# Nanobody variants against nuclear transport factor 2 from Agaricus bisporus

Target sequence: MDLAAQFTQFYYPTFAANRAGLAALYRDDSKLTWEGGQVVGQAAIVEKLTTLPFQKVEHKVLTTDMQPMENNNLIIVVTGLLVVDDSQNPLQFSQAFVLKQVEQSFYVQNDVFRLNYGS

Starting nanobody, numbered sequentially along the chain: QVQLQQSGGGLVQAGGSLRLSCAASGRNFVILAAGWFRQAPGKEREFVGGIEWWTGATTYADSVRGRFTISRDDAKATVYLQMNSLKPEDTAVYYCATDIYDFDSPDLDVPLIWGQGTQVTVSS

All structures and binding outcomes here come from computation, not experiment.

## Tyr101Gln

In the binder's CDR3, Tyr101 rests against target Leu3, Met66 and Leu74. With glutamine there, the nanobody is predicted to bind worse, and the starting sequence remains the working design. The variant cannot be placed reliably on the target, probably because a polar amide covers these hydrophobic residues less well than an aromatic ring.

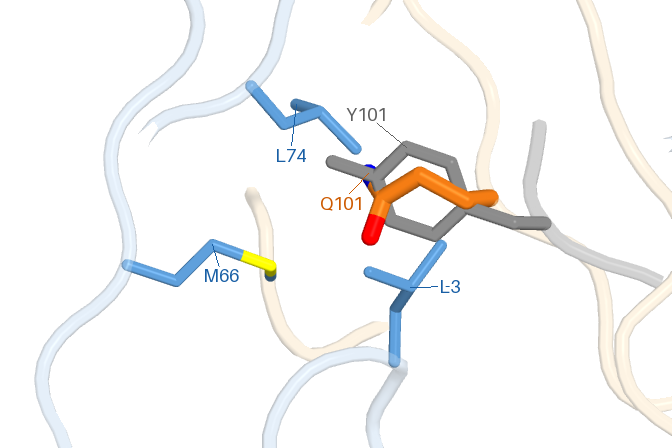
Tyr101Gln beside target Leu3, Met66 and Leu74, with the old side chain gray, the new one orange and target residues blue. In every panel, a dashed line is a polar contact in that particular model; the description keeps to bonds found in a majority of the models.

## Val30Ala

Val30 in CDR1 touches target Gln101, Gln104, Ser105 and Phe106. Trimming it to alanine is expected to enhance affinity, so this variant becomes the working design. Ala30 touches only Phe106, while binder Leu108 gains a backbone hydrogen bond with target Leu3. The smaller side chain may let the binder settle more comfortably.

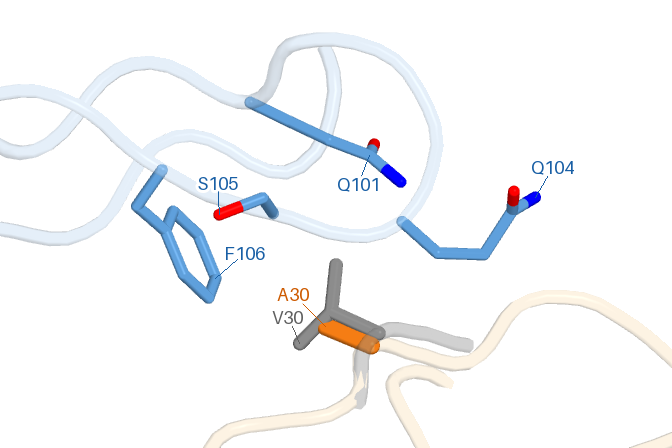
Val30Ala with target Gln101, Gln104, Ser105 and Phe106.

## Ile31Asn/Thr55Met/Val110Tyr

Ile31 (CDR1) makes a backbone hydrogen bond with target Gln104, and Thr55 (CDR2) meets target Phe10, Ala24 and Leu25. Val110 (CDR3) bonds backbone to backbone with target Met1 and touches Asp2 and Leu3.

Predicted affinity is essentially unchanged, and the working design stands. Asn31 keeps the backbone bond, and Met55 trades target Leu25 for Thr14 and Gly21. Tyr110 has no lasting contact, and binder Leu108 loses target Leu3 and Met66. Gains and losses may cancel.

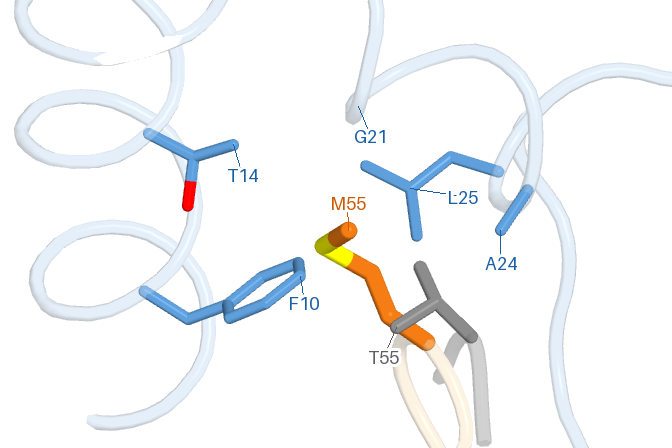
Thr55Met with target Phe10, Thr14, Gly21, Ala24 and Leu25.

## Asp109Leu

Asp109 in CDR3 only grazes target Met1 and Asp2. Leucine is expected to reduce affinity and is not kept. It lies against target Asp2, but binder Leu32 loses target Phe106. A hydrophobic group gains little beside a carboxylate, and the lost contact may matter more.

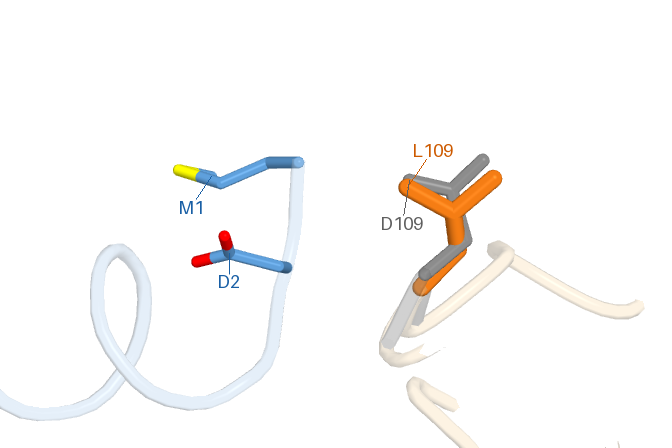
Asp109Leu with target Met1 and Asp2.

## Phe29Tyr/Tyr101Asn

Phe29 in CDR1 leans on target Gln104, while Tyr101 covers target Leu3 and Met66. This pair is predicted to bind much worse and is dropped. No dependable binding mode emerges. Losing the ring at binder position 101 is a plausible cause, as with glutamine, but Tyr29 may contribute.

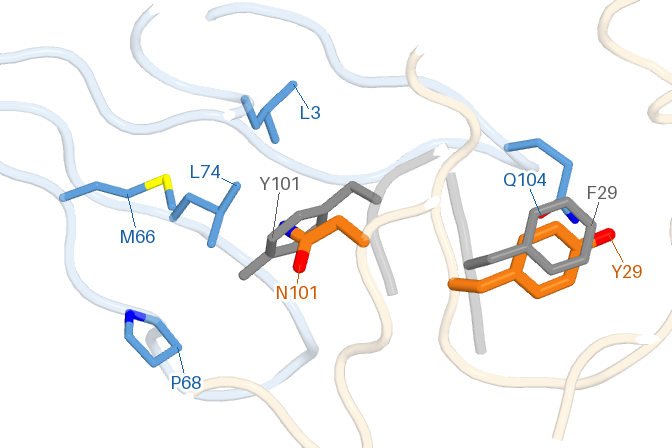
Phe29Tyr/Tyr101Asn with target Leu3, Met66, Pro68, Leu74 and Gln104.

## Ala30Trp/Trp53Asp

Ala30 touches target Phe106, and Trp53 in CDR2 lies against target Ser105. Together the mutations are expected to reduce affinity sharply, so neither is kept. The binder's placement becomes uncertain. Tryptophan may crowd position 30, while aspartate replaces a broad ring with a charge; either could be responsible.

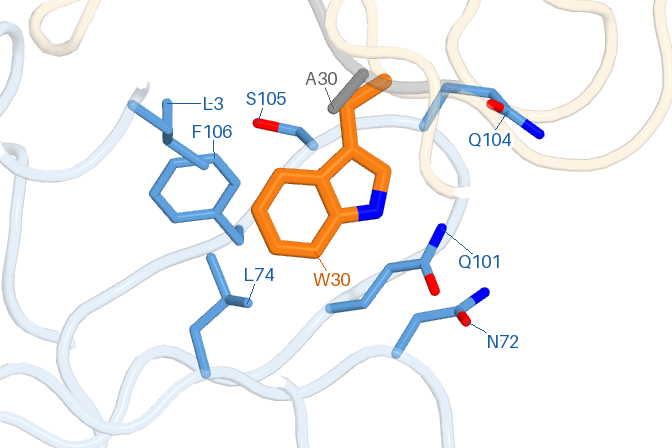
Ala30Trp with target Leu3, Asn72, Leu74, Gln101 and Gln104 to Phe106.

## Asp99Ala/Phe103Tyr/Ser105Asp

Within CDR3, Asp99 brushes target Gln6, Phe103 meets target Asn72, Gln101 and Phe106, and the binder's Ser105 has no regular partner.

The variant is predicted to bind worse and is set aside. Ala99 and Asp105 make no persistent contact, and Tyr103 exchanges target Phe106 for Leu74. Binder Glu52 and Thr55 lose target Phe10 and Leu25, respectively, suggesting that CDR2 sits less snugly.

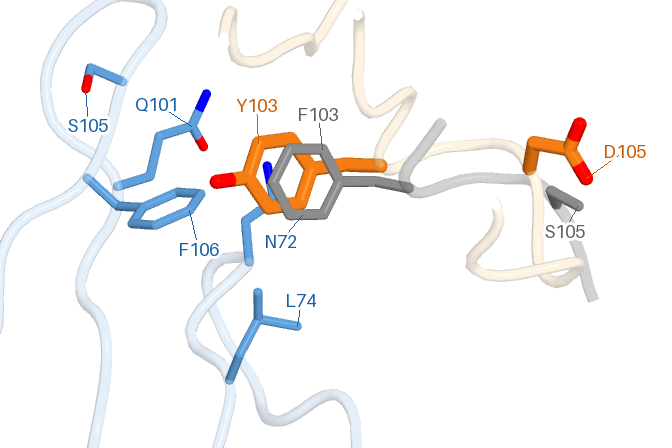
Phe103Tyr/Ser105Asp with target Asn72, Leu74, Gln101, Ser105 and Phe106.

## Trp54Arg

Trp54 in CDR2 nestles among the target's helical residues Phe7, Phe10 and Leu25. Arginine is expected to reduce affinity greatly, and tryptophan stays. No convincing complex is found, plausibly because burying a charge among these nonpolar side chains is costly.

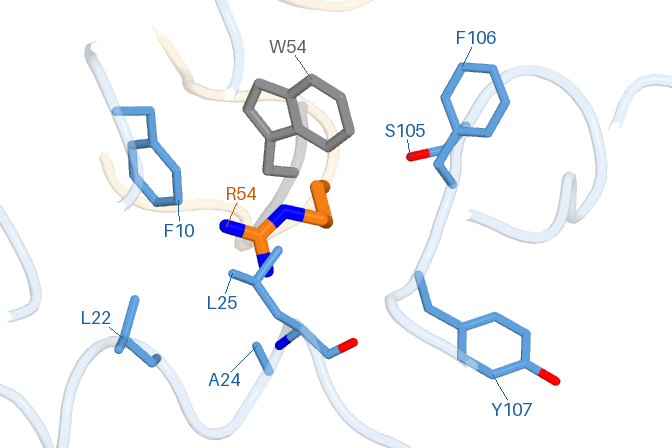
Trp54Arg laid onto the earlier design's pose, with target Phe10, Leu22, Ala24, Leu25 and Ser105 to Tyr107.

## Glu52Asn/Phe103Leu/Leu112Asp

Glu52 in CDR2 adjoins target Phe10, and Phe103 touches target Asn72, Gln101 and Phe106. Leu112 in CDR3 has no consistent target contact.

The combination is predicted to bind much better and becomes the working design. Asn52 retains Phe10, Leu103 keeps only Asn72, and Asp112 stays clear of the target. New hydrogen bonds link binder Trp53 and framework Asp74 to target Ser105, and binder Trp54 to target Gln6. Removing a charge beside Phe10 or bulk from CDR3 may improve the fit, but no mutation can be credited alone.

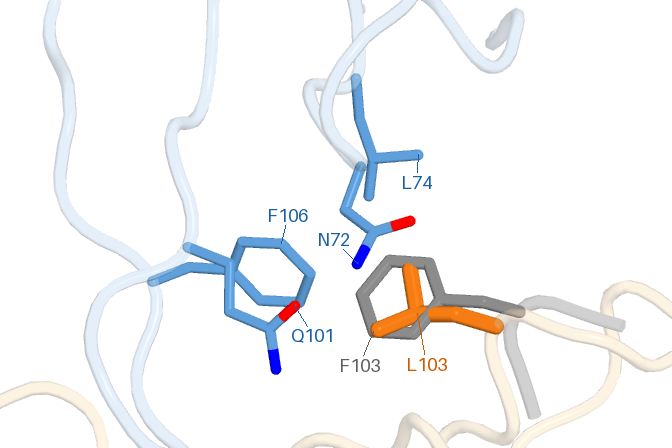
Phe103Leu with target Asn72, Leu74, Gln101 and Phe106.

## Ala30Asn/Asp99Glu/Tyr101Trp

Ala30 meets target Phe106, Asp99 skims target Gln6, and Tyr101 now spans target Leu3, Leu74 and Phe106. The three mutations are expected to reduce affinity substantially and are discarded.

Asn30 hydrogen-bonds to target Gln101 and the backbone of Gln104 and Ser105, and Glu99 bonds to target Gln6. However, Trp101 loses target Leu74, and binder Phe29 and Leu108 lose their backbone-mediated bonds to target Gln101 and Leu3. New hydrogen bonds must repay the cost of displacing water, and these may not offset the disturbed fit.

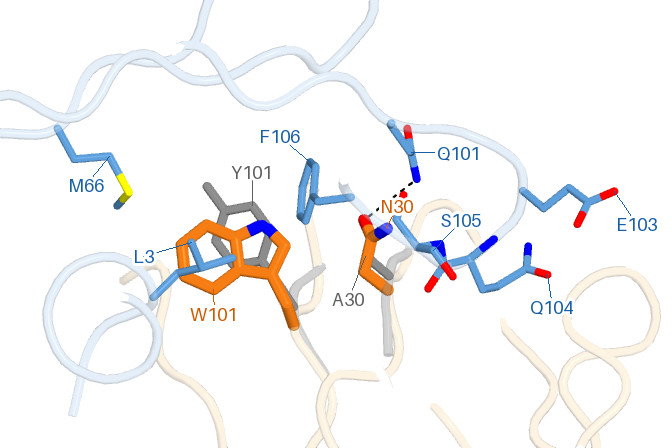
Ala30Asn/Tyr101Trp with target Leu3, Met66, Gln101 and Glu103 to Phe106.

## Leu32Tyr

Leu32 in CDR1 fits against target Leu3, Gln6 and Phe106. With tyrosine, the binder is predicted to bind worse, so leucine remains. Tyr32 keeps only Gln6, and binder Trp54 loses target Phe10 and its bond to Gln6. Despite a few new contacts elsewhere, the larger ring appears to disturb the hydrophobic center.

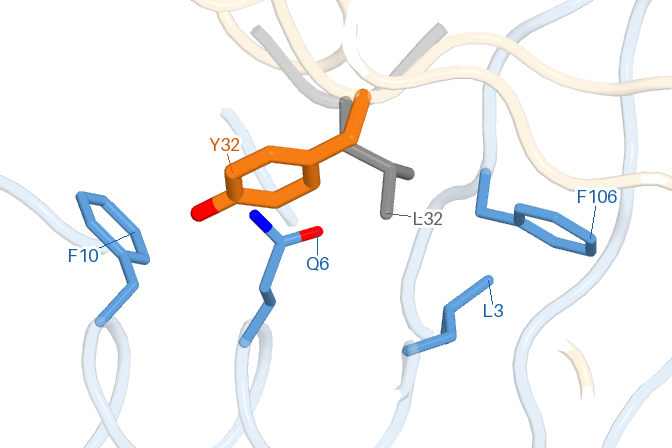
Leu32Tyr with target Leu3, Gln6, Phe10 and Phe106.

## Phe29Tyr/Ile31Glu

Both CDR1 residues touch target Gln104. Ile31 also shares a backbone hydrogen bond with it, and Phe29's backbone bonds to target Gln101. The pair is expected to reduce affinity severely and is rejected. The modelled complex is unreliable. Glutamate could be repelled by nearby target Glu103, although Tyr29 is again a suspect.

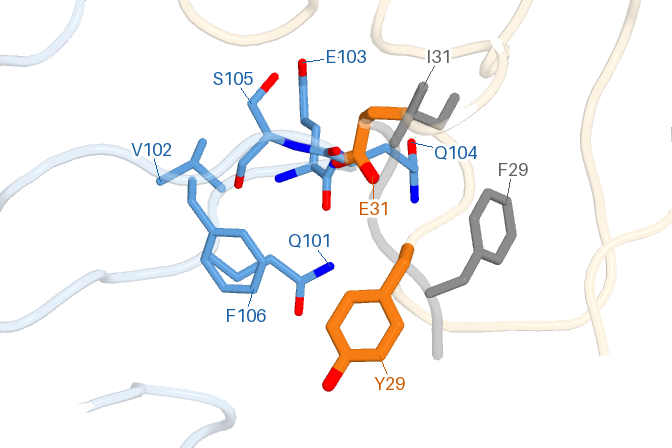
Phe29Tyr/Ile31Glu laid onto the earlier design's pose, with target Gln101 to Phe106.

## Phe29Tyr/Ile31Leu/Leu32Tyr

Phe29 and Ile31 hold target Gln101 and Gln104, while Leu32 meets target Leu3, Gln6 and Phe106. This variant is predicted to bind far worse, leaving the working design in place. Its position on the target is unresolved. Leu32Tyr is unfavorable alone, and the other mutations seem to add to the damage. Every variant with Tyr29 fares badly, but none isolates it.

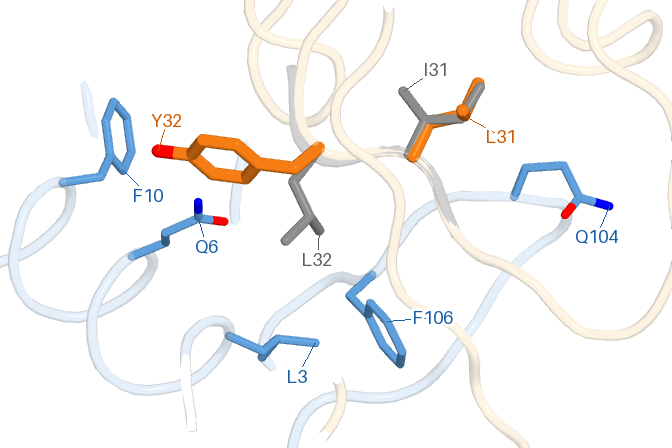
Leu32Tyr/Ile31Leu with target Leu3, Gln6, Phe10, Gln104 and Phe106.

## Leu32Gln

Here only Leu32, set against target Leu3, Gln6 and Phe106, changes. Glutamine is expected to reduce affinity markedly and is not adopted. No clear binding mode remains. Since glutamine is similar in size but polar, and tyrosine is larger, the site seems to need a compact hydrophobic group.

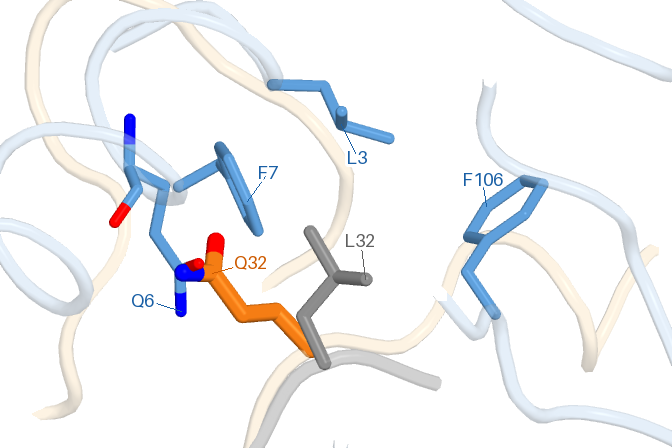
Leu32Gln laid onto the earlier design's pose, with target Leu3, Gln6, Phe7 and Phe106.

## Ala30Tyr/Leu108Met

Ala30 abuts target Phe106, while Leu108 in CDR3 touches target Met66 and makes a backbone hydrogen bond with Leu3. The double mutant is predicted to bind much worse and is abandoned. It finds no trustworthy placement. Crowding at position 30 would fit the earlier variants, though Met108 may share the blame.

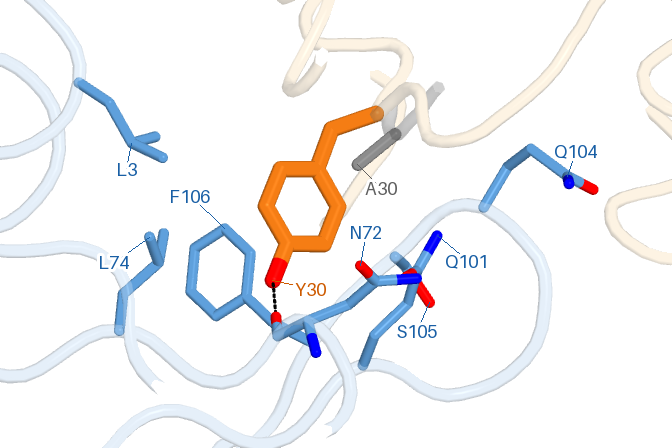
Ala30Tyr with target Leu3, Asn72, Leu74, Gln101 and Gln104 to Phe106.

## Leu103Arg/Val110Leu

Leu103 touches target Asn72. Val110 lies along target Asp2 and Leu3, its backbone bonded to that of Met1. These mutations are expected to enhance affinity, and both enter the working design.

Arg103 hydrogen-bonds to target Asn72 and Gln101, whose amides suit its guanidinium group. Leu110 retains valine's contacts and also reaches target Gln6. These gains apparently outweigh binder Asn28 losing its bond to target Asn72 and binder Leu108 losing target Leu3 and Met66. Either mutation, or both, could supply the benefit.

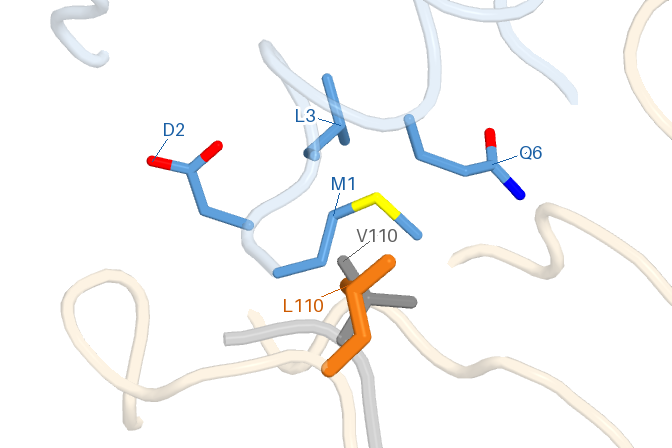
Val110Leu with target Met1, Asp2, Leu3 and Gln6.

## Trp54Asn

Trp54 now contacts target Leu3, Phe7, Phe10, Leu25, Leu99 and Phe106, and hydrogen-bonds to Gln6. With asparagine, the nanobody is predicted to bind far worse, so the mutation is dropped. The complex is poorly defined, probably because a small amide leaves this hydrophobic pocket largely empty.

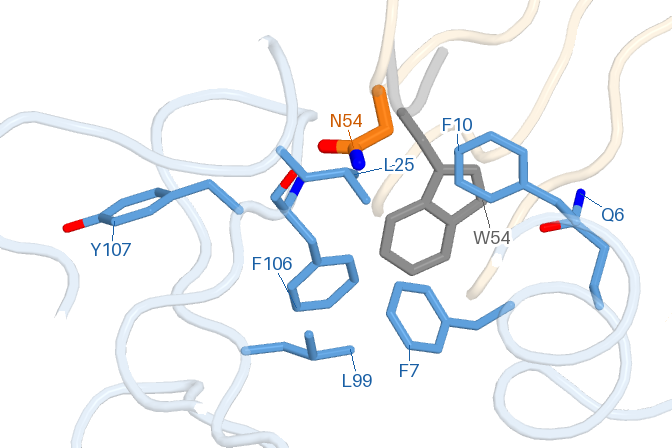
Trp54Asn laid onto the earlier design's pose, with target Gln6, Phe7, Phe10, Leu25, Leu99, Phe106 and Tyr107.

## Trp54Val

Valine replaces the same tryptophan, which fills the target pocket around Phe7, Phe10 and Leu25 and bonds to Gln6. This is expected to reduce affinity drastically, and Trp54 is retained. Again the binder cannot be positioned with confidence. Hydrophobicity alone seems insufficient: valine lacks both the indole's breadth and its hydrogen-bond donor.

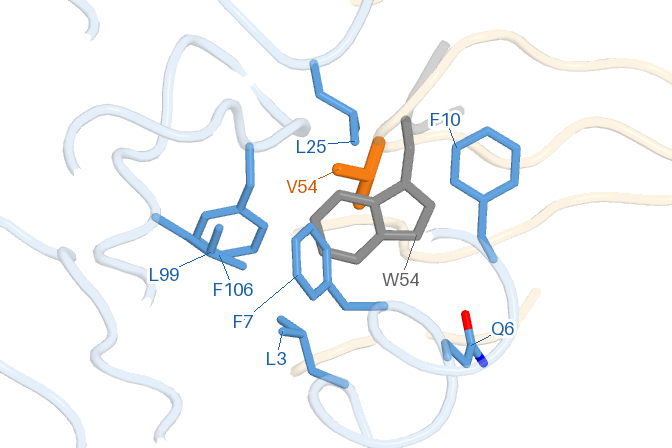
Trp54Val with target Leu3, Gln6, Phe7, Phe10, Leu25, Leu99 and Phe106.

## The resulting design

The best design overall carries Val30Ala/Glu52Asn/Phe103Arg/Val110Leu/Leu112Asp. It is predicted to bind much better than the starting nanobody, with a confidently modelled interface.

Final sequence: QVQLQQSGGGLVQAGGSLRLSCAASGRNFAILAAGWFRQAPGKEREFVGGINWWTGATTYADSVRGRFTISRDDAKATVYLQMNSLKPEDTAVYYCATDIYDRDSPDLDLPDIWGQGTQVTVSS

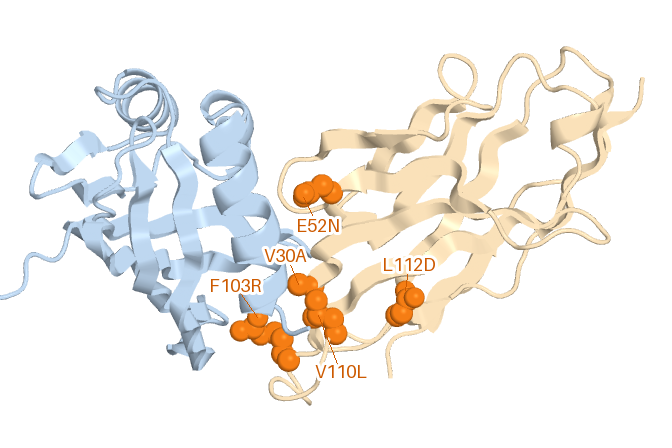
The whole final complex, with the target pale blue, the binder pale orange and side chains that differ from the start as orange spheres.

## What this target wants from a binder

The predictions favor a closely fitted hydrophobic center. Binder Trp54 fills the pocket lined by target Phe7, Phe10, Leu25 and Leu99, while binder Leu32 and Tyr101 both cover target Leu3 and Phe106. Position 54 appears to need a large aromatic side chain, 32 a compact aliphatic one and 101 a ring such as tyrosine's. Small Ala30 fits beside target Phe106.

Hydrogen bonds surround this center. The backbones of binder Phe29, Ile31 and Leu110 engage target Gln101, Gln104 and Met1, and binder Trp53 and Asp74 bond to target Ser105. Neutral Asn52 beside target Phe10, Arg103 facing target Asn72 and Gln101, and Leu110 along the target's N-terminus are favored, though only in combinations.

The predictions argue against charged or small replacements for Trp54, amides at binder positions 32 and 101, tyrosine at 32 and leucine at 109. Less certainly, they disfavor anything larger than alanine at 30 and tyrosine at 29. Above all, they favor preserving the central fit over adding contacts that disturb it.